# Reshaping an antibody against a HEAT repeat protein

The starting design was an antibody Fv set against a HEAT repeat domain-containing protein from Chloroflexota, its binding loops spanning helices and the turns between them.

Target: MMTDNVNKLEYLLKQLNHVITSMRYSAARALGEYGDPAAIEPLLQTLKNDPVPAVRDAARIALLELGVDPTFAD

Starting Fv: VH: QVQLQQSGAEVKKPGESLKISCKGSGYSFTSYSIGWVRQMPGKGLEWMGIIYPYYSHTRYSPSFQGQVTISADKSISTAYMQWSSLKASDTAMYYCARLPMTNPEDDYSNPRRYFDIWGQGTMVTVSS VL: DIQMTQSPSTLSASVGDRVTITCRASQSISNYLAWYQQKPGKAPKLLIYQASKLQSGVPSRFSGSESGTEFTLTISSLQPDDFATYYCQQYYIFPFTFGQGTKLEIK

Computed backbone of the complex, before any changes:
């Protein structure tokens, strides 16, 4: 149970850096839906640095769900 | 002063619709989230869902997904909860409460998803 | 879902007593834990956030601590105004969940 949750979080965090855009997008959305605050710093990096606007938007929504005001990047 | 003002108590019959409101004042409404909490008579607190008015984005507790609609009108600083068809089991006190948001430039490592200011509550009674 | 279990369910105490209320999480939640006070007929009021941080305007006789998945709310010297029901809430992951409450009654 606990190991499954840690593995899911670690898996999704790794997928934020995937070479495939759809994997990064899905990871960002899943991290926000999961709600673990450990994703905040990685998602801030995605919001700031990801070359694809859709992935940056996914990170923005995920950060919002994690209680972080994403409007500073706008 | 920061305040959440909820609409007045409601007495309804099963099958009727209802929309209750939560108006924020004394702060920047779109800089905070609004959560909804149910308290059934004599019972504890249950988180129902949250709305982020800036983006009109909602997240529901699985227990309430499909049971209610949460919405907001940021032009009048108001959040809403809505039932399309009330049941007797919807009889409860309903609170709105705001959740602070963390500015990543100031304190990004410490999310604030607790309820810092609460509305006074709206009692909804559903009976034949 | 993370279950939050409070104990005791009811606590009787006298003015001036030191009281403790505990809340256990069913898994690690770091320090993402809040405590609320609710008086009959009134909305809850935030007391403690981040397990141990006192909300502005809350008397210093209230304090919070944590050890693993166990969290404690302490009132160092009970005052008449403190008779209420207390709830913990985790905000670590969705869905957010509350403890079932601890009713603190005057003896």
């Amino acid at each position: 149970m606990m190991t499954d949750n840690v593995n899911k979080l670690e898996y999704l965090l790794k997928q934020l850096n995937h070479v495939i855009t759809s994997m990064r997008y899905s990871a960002a959305r899943a991290l926000g839906e999961y709600g673990d605050p450990a994703a905040i710093e990685p998602l801030l990096q995605t919001l700031k640095n990801d070359p694809v606007p859709a992935v940056r938007d996914a990170a923005r929504i995920a950060l919002l769900e994690l209680g972080v005001d994403p409007t500073f990047a706008d | 002063q920061v305040q959440l003002q909820q609409s007045g108590a409601e007495v309804k019959k099963p099958g009727e619709s209802l929309k209750i409101s939560c108006k924020g004042s004394g702060y920047s409404f779109t800089s905070y989230s609004i959560g909804w909490v149910r308290q059934m008579p004599g019972k504890g607190l249950e988180w129902m869902g949250i709305i982020y008015p800036y983006y009109s984005h909602t997240r529901y507790s699985p227990s309430f997904q499909g049971q209610v609609t949460i919405s907001a009108d940021k032009s009048i600083s108001t959040a809403y909860m809505q039932w399309s068809s009330l049941k007797a089991s919807d009889t409860a006190m309903y609170y709105c409460a705001r959740l602070p948001m963390t500015n990543p430039e100031d304190d990004y490592s410490n999310p604030r998803r607790y309820f810092d200011i609460w509305g006074q509550g709206t009692m909804v009674t559903v009976s034949s | 879902d993370i279950q939050m279990t409070q104990s005791p369910s009811t606590l009787s105490a006298s003015v001036g007593d030191r009281v403790t209320i505990t809340c256990r999480a069913s898994q690690s939640i770091s320090n993402y834990l809040a405590w609320y006070q609710q008086k009959p007929g009134k909305a809850p009021k935030l007391l403690i956030y981040q397990a141990s941080k006192l909300q502005s305007g809350v008397p210093s006789r209230f304090s919070g601590s944590e050890s693993g998945t166990e969290f404690t709310l302490t009132i160092s010297s009970l005052q008449p105004d403190d008779f209420a029901t207390y709830y913990c809430q985790q905000y670590y992951i969705f869905p957010f969940t509350f403890g079932q409450g601890t009713k603190l009654e005057i003896k």

Heavy-chain CDR-H2 lay against the target's helical Arg60, Ile61, Leu64 and Glu65. CDR-H3 followed the Gly67–Asp69 loop and reached Leu44 and Phe72, while the light chain covered Gly35–Pro37. Numbering runs sequentially along each chain.

Nothing was measured: every structure and outcome here is a computed prediction. Each candidate was compared with the template, the best design up to that point.

## Heavy-chain Pro104→Val + Arg113→Ile + light-chain Gln27→Glu

For this candidate, the model expected binding to fall. Pro104 had nestled against target Leu44, Val68 and Phe72, and Arg113 had hydrogen-bonded to the backbone of target Gly35 and Glu65. The antibody docked differently, with Val104 on target Val52, Ile113 on Val19 and Glu27 salt-bridged to Lys14.

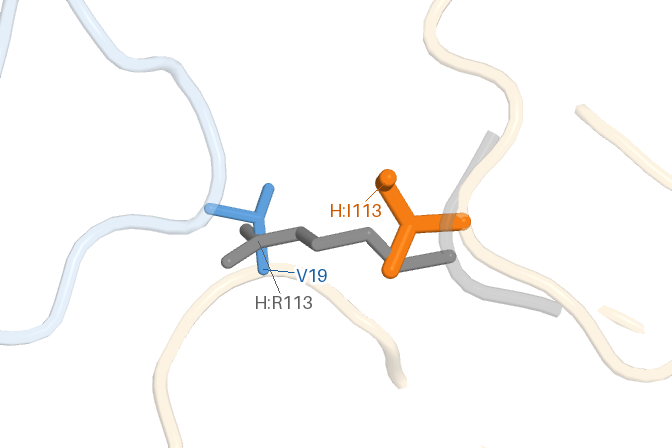
Heavy-chain Arg113→Ile by target Val19, with the old binder overlaid on the new pose (old side chain gray, new orange, target blue). Only one of the repeated predictions is pictured each time, with dashes for its possible hydrogen bonds; a bond that most other predictions lack is treated as absent in the text.

## Heavy-chain Tyr55→Thr + Pro100→Val + Tyr108→Ile

It seemed these mutations left predicted affinity far lower, with no reliable pose. Tyr55 had covered target Arg60, Ile61, Leu64 and Pro70, and Tyr108 had covered Glu41 and Leu44. Losing both rings probably cost too much surface, though Pro100, without steady contacts, may have shaped the loop.

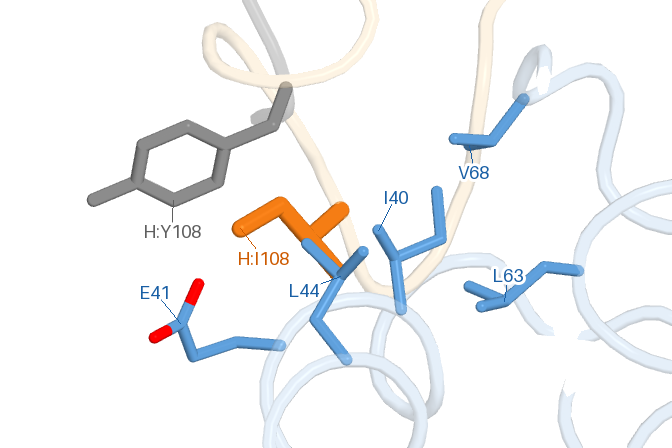
Heavy-chain Tyr108→Ile on the earlier pose, near target Ile40, Glu41 and Leu44.

## Heavy-chain Tyr108→His + Pro111→Ile + light-chain Phe94→His

The thing to know about this trio is that it strengthened the modelled interaction, becoming the template. His108 traded target Leu44 for Ile40 and hydrogen-bonded to Glu41. Ile111 kept target Pro37 and added Ile40. Light-chain His94 replaced phenylalanine's packing on target Gly35 and Glu65 with a hydrogen bond to the Glu65 backbone. Histidine plausibly suited these polar spots by combining a ring with a hydrogen-bond donor.

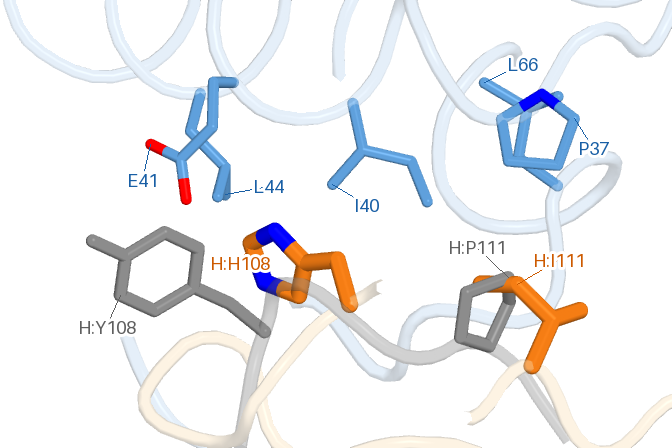
Heavy-chain Tyr108→His + Pro111→Ile by target Pro37, Ile40 and Glu41.

## Heavy-chain Tyr55→Phe + Arg59→Lys + Arg113→Gly

Here the model expected binding to fall sharply, and no dependable pose emerged. The first two swaps were conservative, though Arg59 had formed a salt bridge with target Glu65. Glycine at 113 removed a side chain that gripped the target's backbone, perhaps the larger loss.

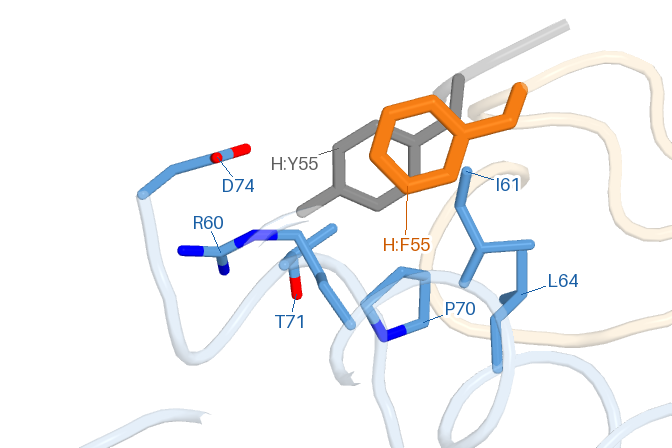
Heavy-chain Tyr55→Phe by target Arg60, Leu64 and Pro70.

## Heavy-chain Asn103→Trp + Pro104→Asn + light-chain Tyr32→Trp

This combination appeared to lower predicted affinity. Position 103 moved from target Phe72 to Asp69, and light-chain Trp32 extended beyond target Pro37 to Gly35 and Asp36. Asn104, however, held none of proline's contacts, suggesting that a polar amide suited the hydrophobic patch poorly.

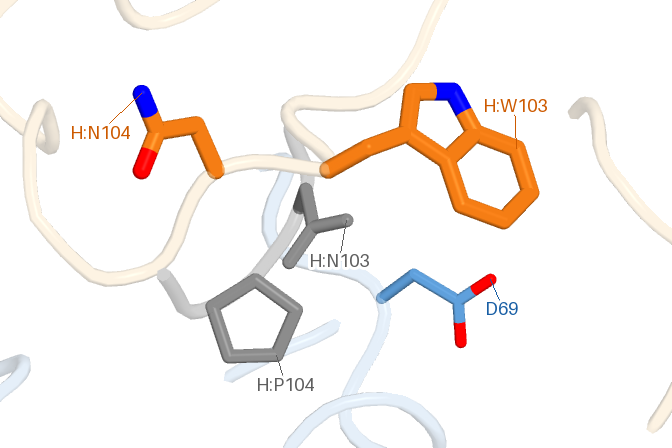
Heavy-chain Asn103→Trp + Pro104→Asn near target Asp69, with the old binder overlaid on the new pose.

## Heavy-chain Leu99→Gln + Met101→Leu + light-chain Lys53→Thr

These mutations strengthened the predicted interaction and were carried forward. The contacts did not explain why: Leu101 kept target Gly67 and Asp69 but lost methionine's reach to Leu64 and Val68, and neither other position steadily touched the target.

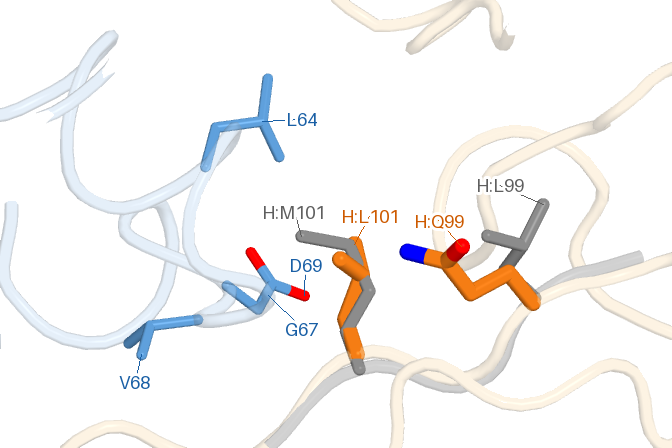
Heavy-chain Met101→Leu + Leu99→Gln, with target Leu64 and Gly67–Asp69.

## Heavy-chain Arg113→Leu + light-chain Tyr32→Gly + Tyr92→Asp

For this set, binding was expected to fall. Leu113 preserved the packing on target Leu66 and Gly67, but both light-chain rings vanished from target Pro37. Asp92 also lost tyrosine's hydrogen bond to target Asp36 and brought a like charge nearby, a probable penalty.

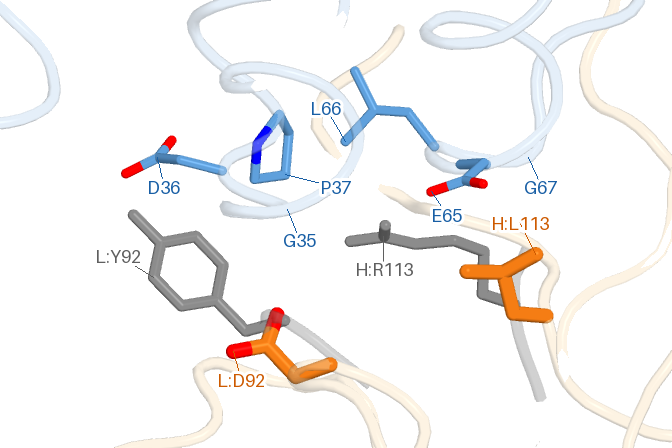
Heavy-chain Arg113→Leu + light-chain Tyr92→Asp by target Asp36, Pro37, Leu66 and Gly67.

## Heavy-chain Leu101→Trp + Asp106→Glu + Ile111→Pro

Predicted affinity seemed to end up lower with this candidate. Trp101 exchanged target Gly67 for Pro70, and the restored Pro111 kept Pro37 but lost Ile40. Position 106 made no steady contact either way. Contacts gained elsewhere apparently did not compensate.

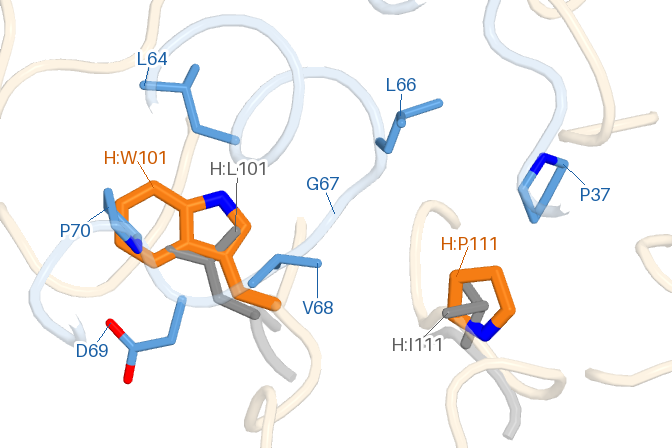
Heavy-chain Leu101→Trp + Ile111→Pro by target Pro37, Gly67, Asp69 and Pro70.

## Heavy-chain Tyr52→Lys + Pro104→Val + His108→Leu

The main point about this trio is that it greatly weakened the modelled interaction. Lys52 added target Glu65 to Leu64, Val104 lost Val68 but bonded to the Asp69 backbone, and Leu108 found Val68. Unchanged heavy-chain Tyr54, Leu101 and Arg113 each lost a contact, hinting at a poorer overall fit.

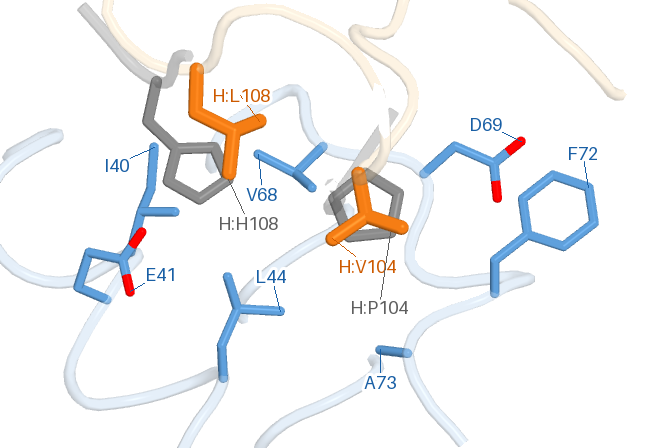
Heavy-chain Pro104→Val + His108→Leu by target Leu44, Val68, Asp69 and Phe72.

## Heavy-chain Tyr54→Ser + His57→Ile + Leu101→Lys

The model expected a steep drop in binding for these mutations. The pose shifted, and Lys101 left target Gly67 and Asp69 for Ala73 and a salt bridge with Asp74. Ser54 lost target Thr71, while Ile57 stayed on Ile61. The new charge pair may have drawn the loop out of place.

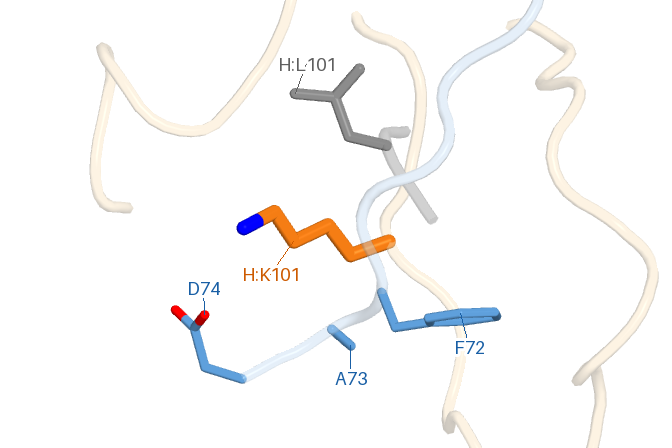
Heavy-chain Leu101→Lys by target Ala73 and Asp74, with the old binder overlaid on the new pose.

## Heavy-chain Gln99→Leu + Leu101→Trp + His108→Tyr

This candidate appeared to leave predicted affinity lower. Tyr108 covered target Ile40, Glu41 and Leu44, where this template's histidine had no steady contact, and position 99 stayed uninvolved. Trp101 reached target Leu64 and Pro70 but again left Gly67, so its bulk may have fitted that turn badly.

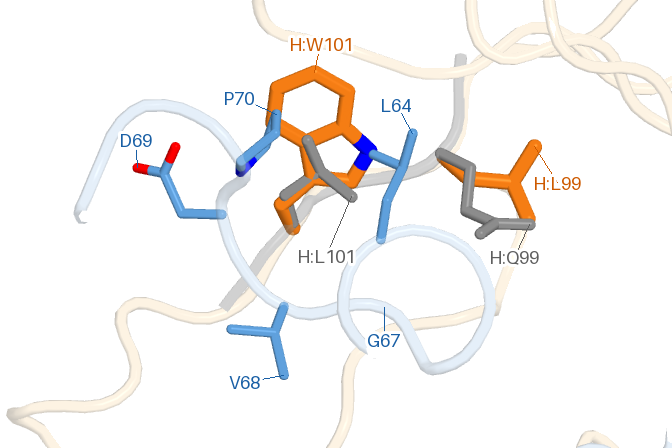
Heavy-chain Leu101→Trp + Gln99→Leu, with target Leu64 and Gly67–Pro70.

## Heavy-chain Tyr52→Arg + Tyr55→Ile + Arg113→Met

What matters about this set is that it severely weakened the predicted interaction, leaving no trustworthy pose. It removed both rings from target Leu64, along with the arginine over Leu66 and Gly67. Flat aromatic faces probably covered that helix better than the replacements could.

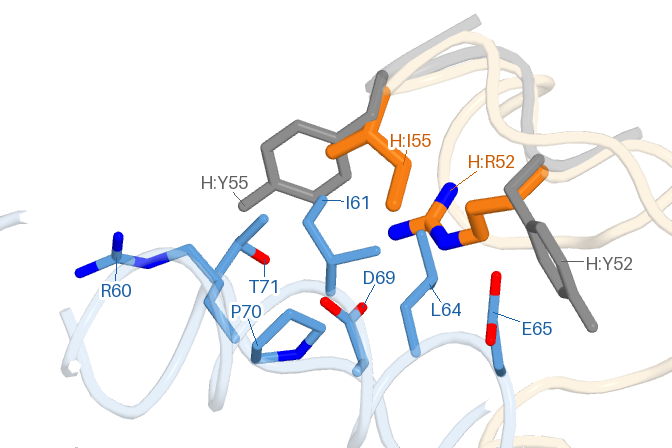
Heavy-chain Tyr55→Ile + Tyr52→Arg on the earlier pose, near target Arg60, Leu64 and Pro70.

## Heavy-chain Ser33→Gly + Arg112→Lys

For this pair, the model expected binding to rise, and it became the template. Neither position steadily touched the target before or after. Heavy-chain His108 regained target Glu41, so the effect may have come indirectly, through loop shape.

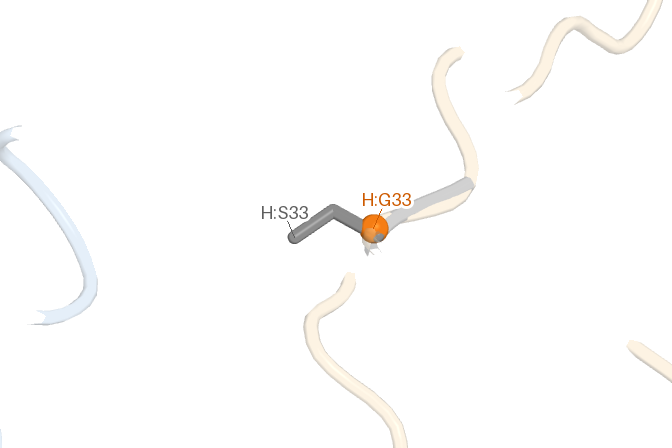
Heavy-chain Ser33→Gly, with no target residue near enough to draw.

## Heavy-chain Tyr54→Phe + Leu101→Asn + Arg113→His + light-chain Ile93→Met

These four seemed to leave predicted affinity far lower, without a credible pose. Tyr54 had rested on target Thr71, and light-chain Ile93 had only grazed the target. Likelier causes were losing Leu101's nonpolar cover over target Leu64 and Gly67–Asp69, and Arg113's long reach to the backbone.

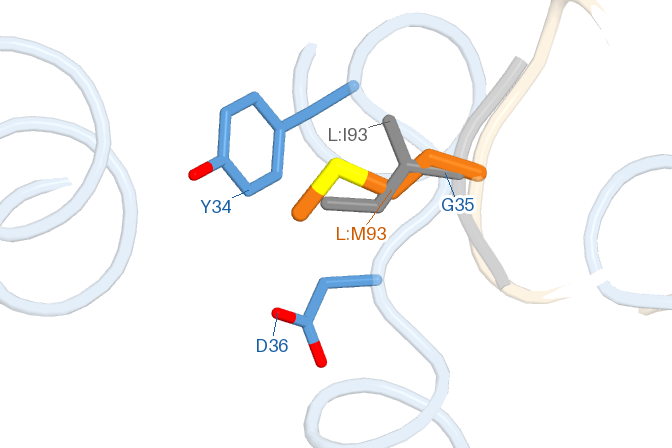
Light-chain Ile93→Met on the earlier pose, near target Tyr34–Asp36.

## Heavy-chain Tyr54→Arg + Thr102→Ile + Asn103→Thr + light-chain Asn31→Ser

The thing to know here is that the modelled interaction strengthened, giving a new template. Ile102 kept its backbone hydrogen bonds to target Gly67 and Asp69 and added hydrophobic packing on Val68, a plausible contribution. Thr103 brushed that valine, Arg54 stayed on target Thr71, and light-chain Ser31 made no steady contact.

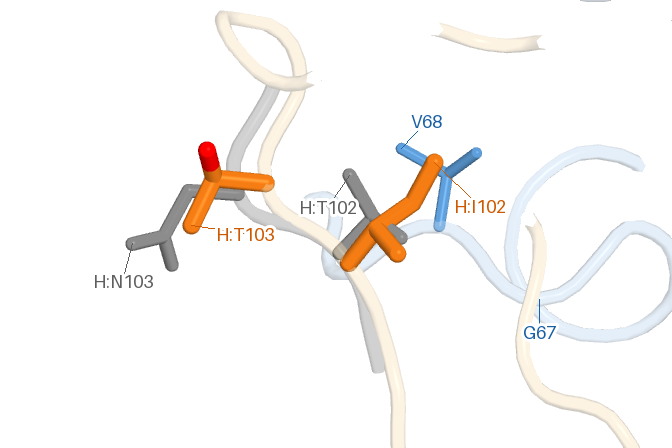
Heavy-chain Thr102→Ile + Asn103→Thr by target Gly67 and Val68.

## Heavy-chain Tyr52→His + Arg54→Gln + light-chain Ile93→Leu

The model expected binding to hold about level, so the template stayed. His52 kept a ring on target Leu64 but lost the hydrogen bond to its backbone, and Gln54 only skimmed Thr71 and Asp74. Light-chain Leu93 settled onto target Tyr34 and Gly35, perhaps offsetting those losses.

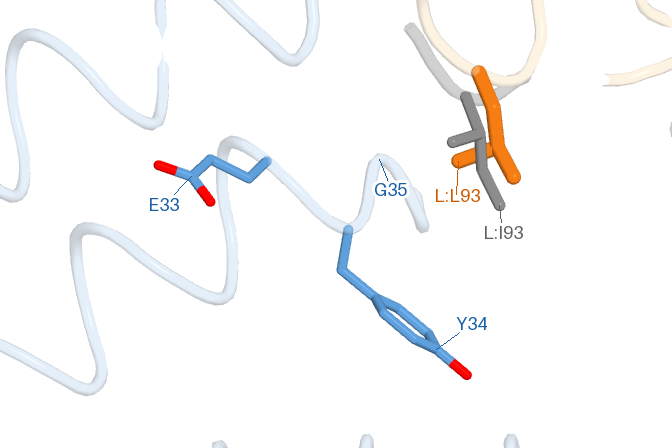
Light-chain Ile93→Leu by target Glu33–Gly35.

## Heavy-chain Leu101→Asn + Pro104→Met + light-chain His94→Tyr

It seemed this trio lowered predicted affinity. Met104 kept proline's partners and added target Pro70, and light-chain Tyr94 gained a hydrogen bond to the target's Glu65 backbone. Asn101, though, lost target Val68 and Asp69. That loss, or giving up proline's rigidity, may have outweighed the gains.

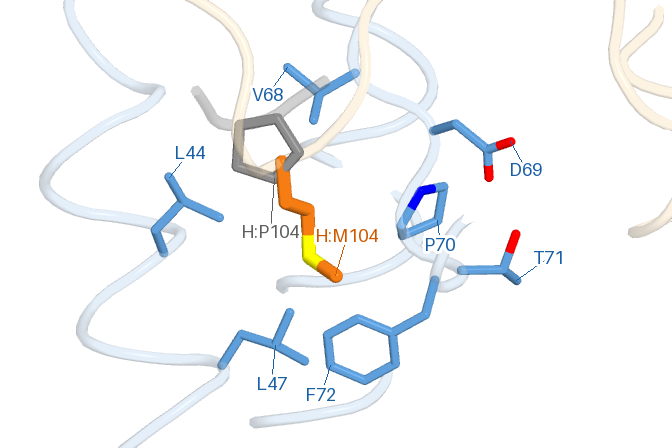
Heavy-chain Pro104→Met by target Leu44, Val68, Pro70 and Phe72.

## Heavy-chain Leu101→Gly + Pro104→Ala + light-chain Ser28→Gly + Tyr32→Trp

This candidate weakened the predicted interaction. Gly101 only grazed target Gly67, and Ala104 retained just Leu44, so both seemed too small to cover Val68. Light-chain Trp32 stayed on target Pro37, while position 28 had no steady contact.

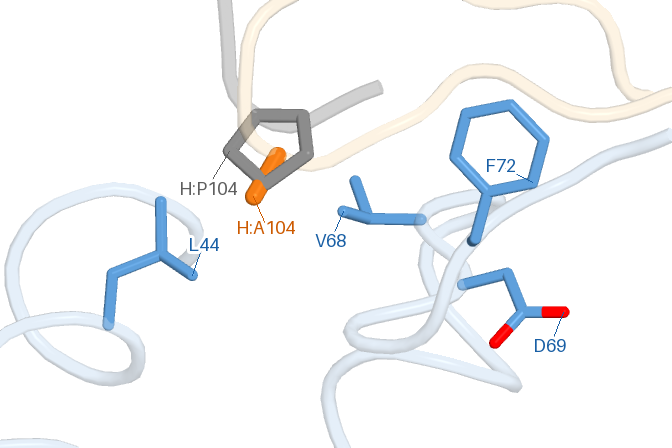
Heavy-chain Pro104→Ala by target Leu44, Val68 and Phe72.

## The overall best design

The best design was the template formed by heavy-chain Tyr54→Arg + Thr102→Ile + Asn103→Thr + light-chain Asn31→Ser. It also carried heavy-chain Ser33→Gly + Leu99→Gln + Met101→Leu + Tyr108→His + Pro111→Ile + Arg112→Lys and light-chain Lys53→Thr + Phe94→His. It was predicted to bind far better than the start, with a confidently modelled interface.

Final Fv: VH: QVQLQQSGAEVKKPGESLKISCKGSGYSFTSYGIGWVRQMPGKGLEWMGIIYPRYSHTRYSPSFQGQVTISADKSISTAYMQWSSLKASDTAMYYCARQPLITPEDDHSNIKRYFDIWGQGTMVTVSS VL: DIQMTQSPSTLSASVGDRVTITCRASQSISSYLAWYQQKPGKAPKLLIYQASTLQSGVPSRFSGSESGTEFTLTISSLQPDDFATYYCQQYYIHPFTFGQGTKLEIK

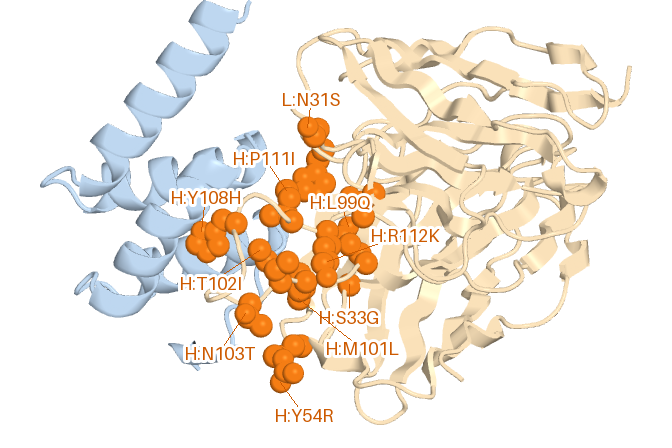
The final complex, with the target pale blue, the binder pale orange and mutated side chains as orange spheres.

## What this target wants

Mutations always came in groups, so these preferences are inferences. The predictions favored compact nonpolar side chains around target Val68: heavy-chain Leu101, Ile102 and Pro104, with the backbone of 102 bonded to target Gly67 and Asp69.

They favored rings on target Leu64, from heavy-chain Tyr55 and either tyrosine or histidine at 52. Target Glu65 suited polar partners: heavy-chain His57 and Arg59 at its side chain, and Arg113 at its backbone. Around target Asp36, Pro37 and Ile40, the favored cover was light-chain Tyr32 and Tyr92 with heavy-chain His108 and Ile111. Heavy-chain 54 and light-chain 93 looked more tolerant.

The predictions argued against replacing heavy-chain Tyr55, Pro104 or Arg113, against bulky, polar or tiny residues at heavy-chain 101, and against an acid beside target Asp36. Extra contacts alone did not guarantee better predicted binding.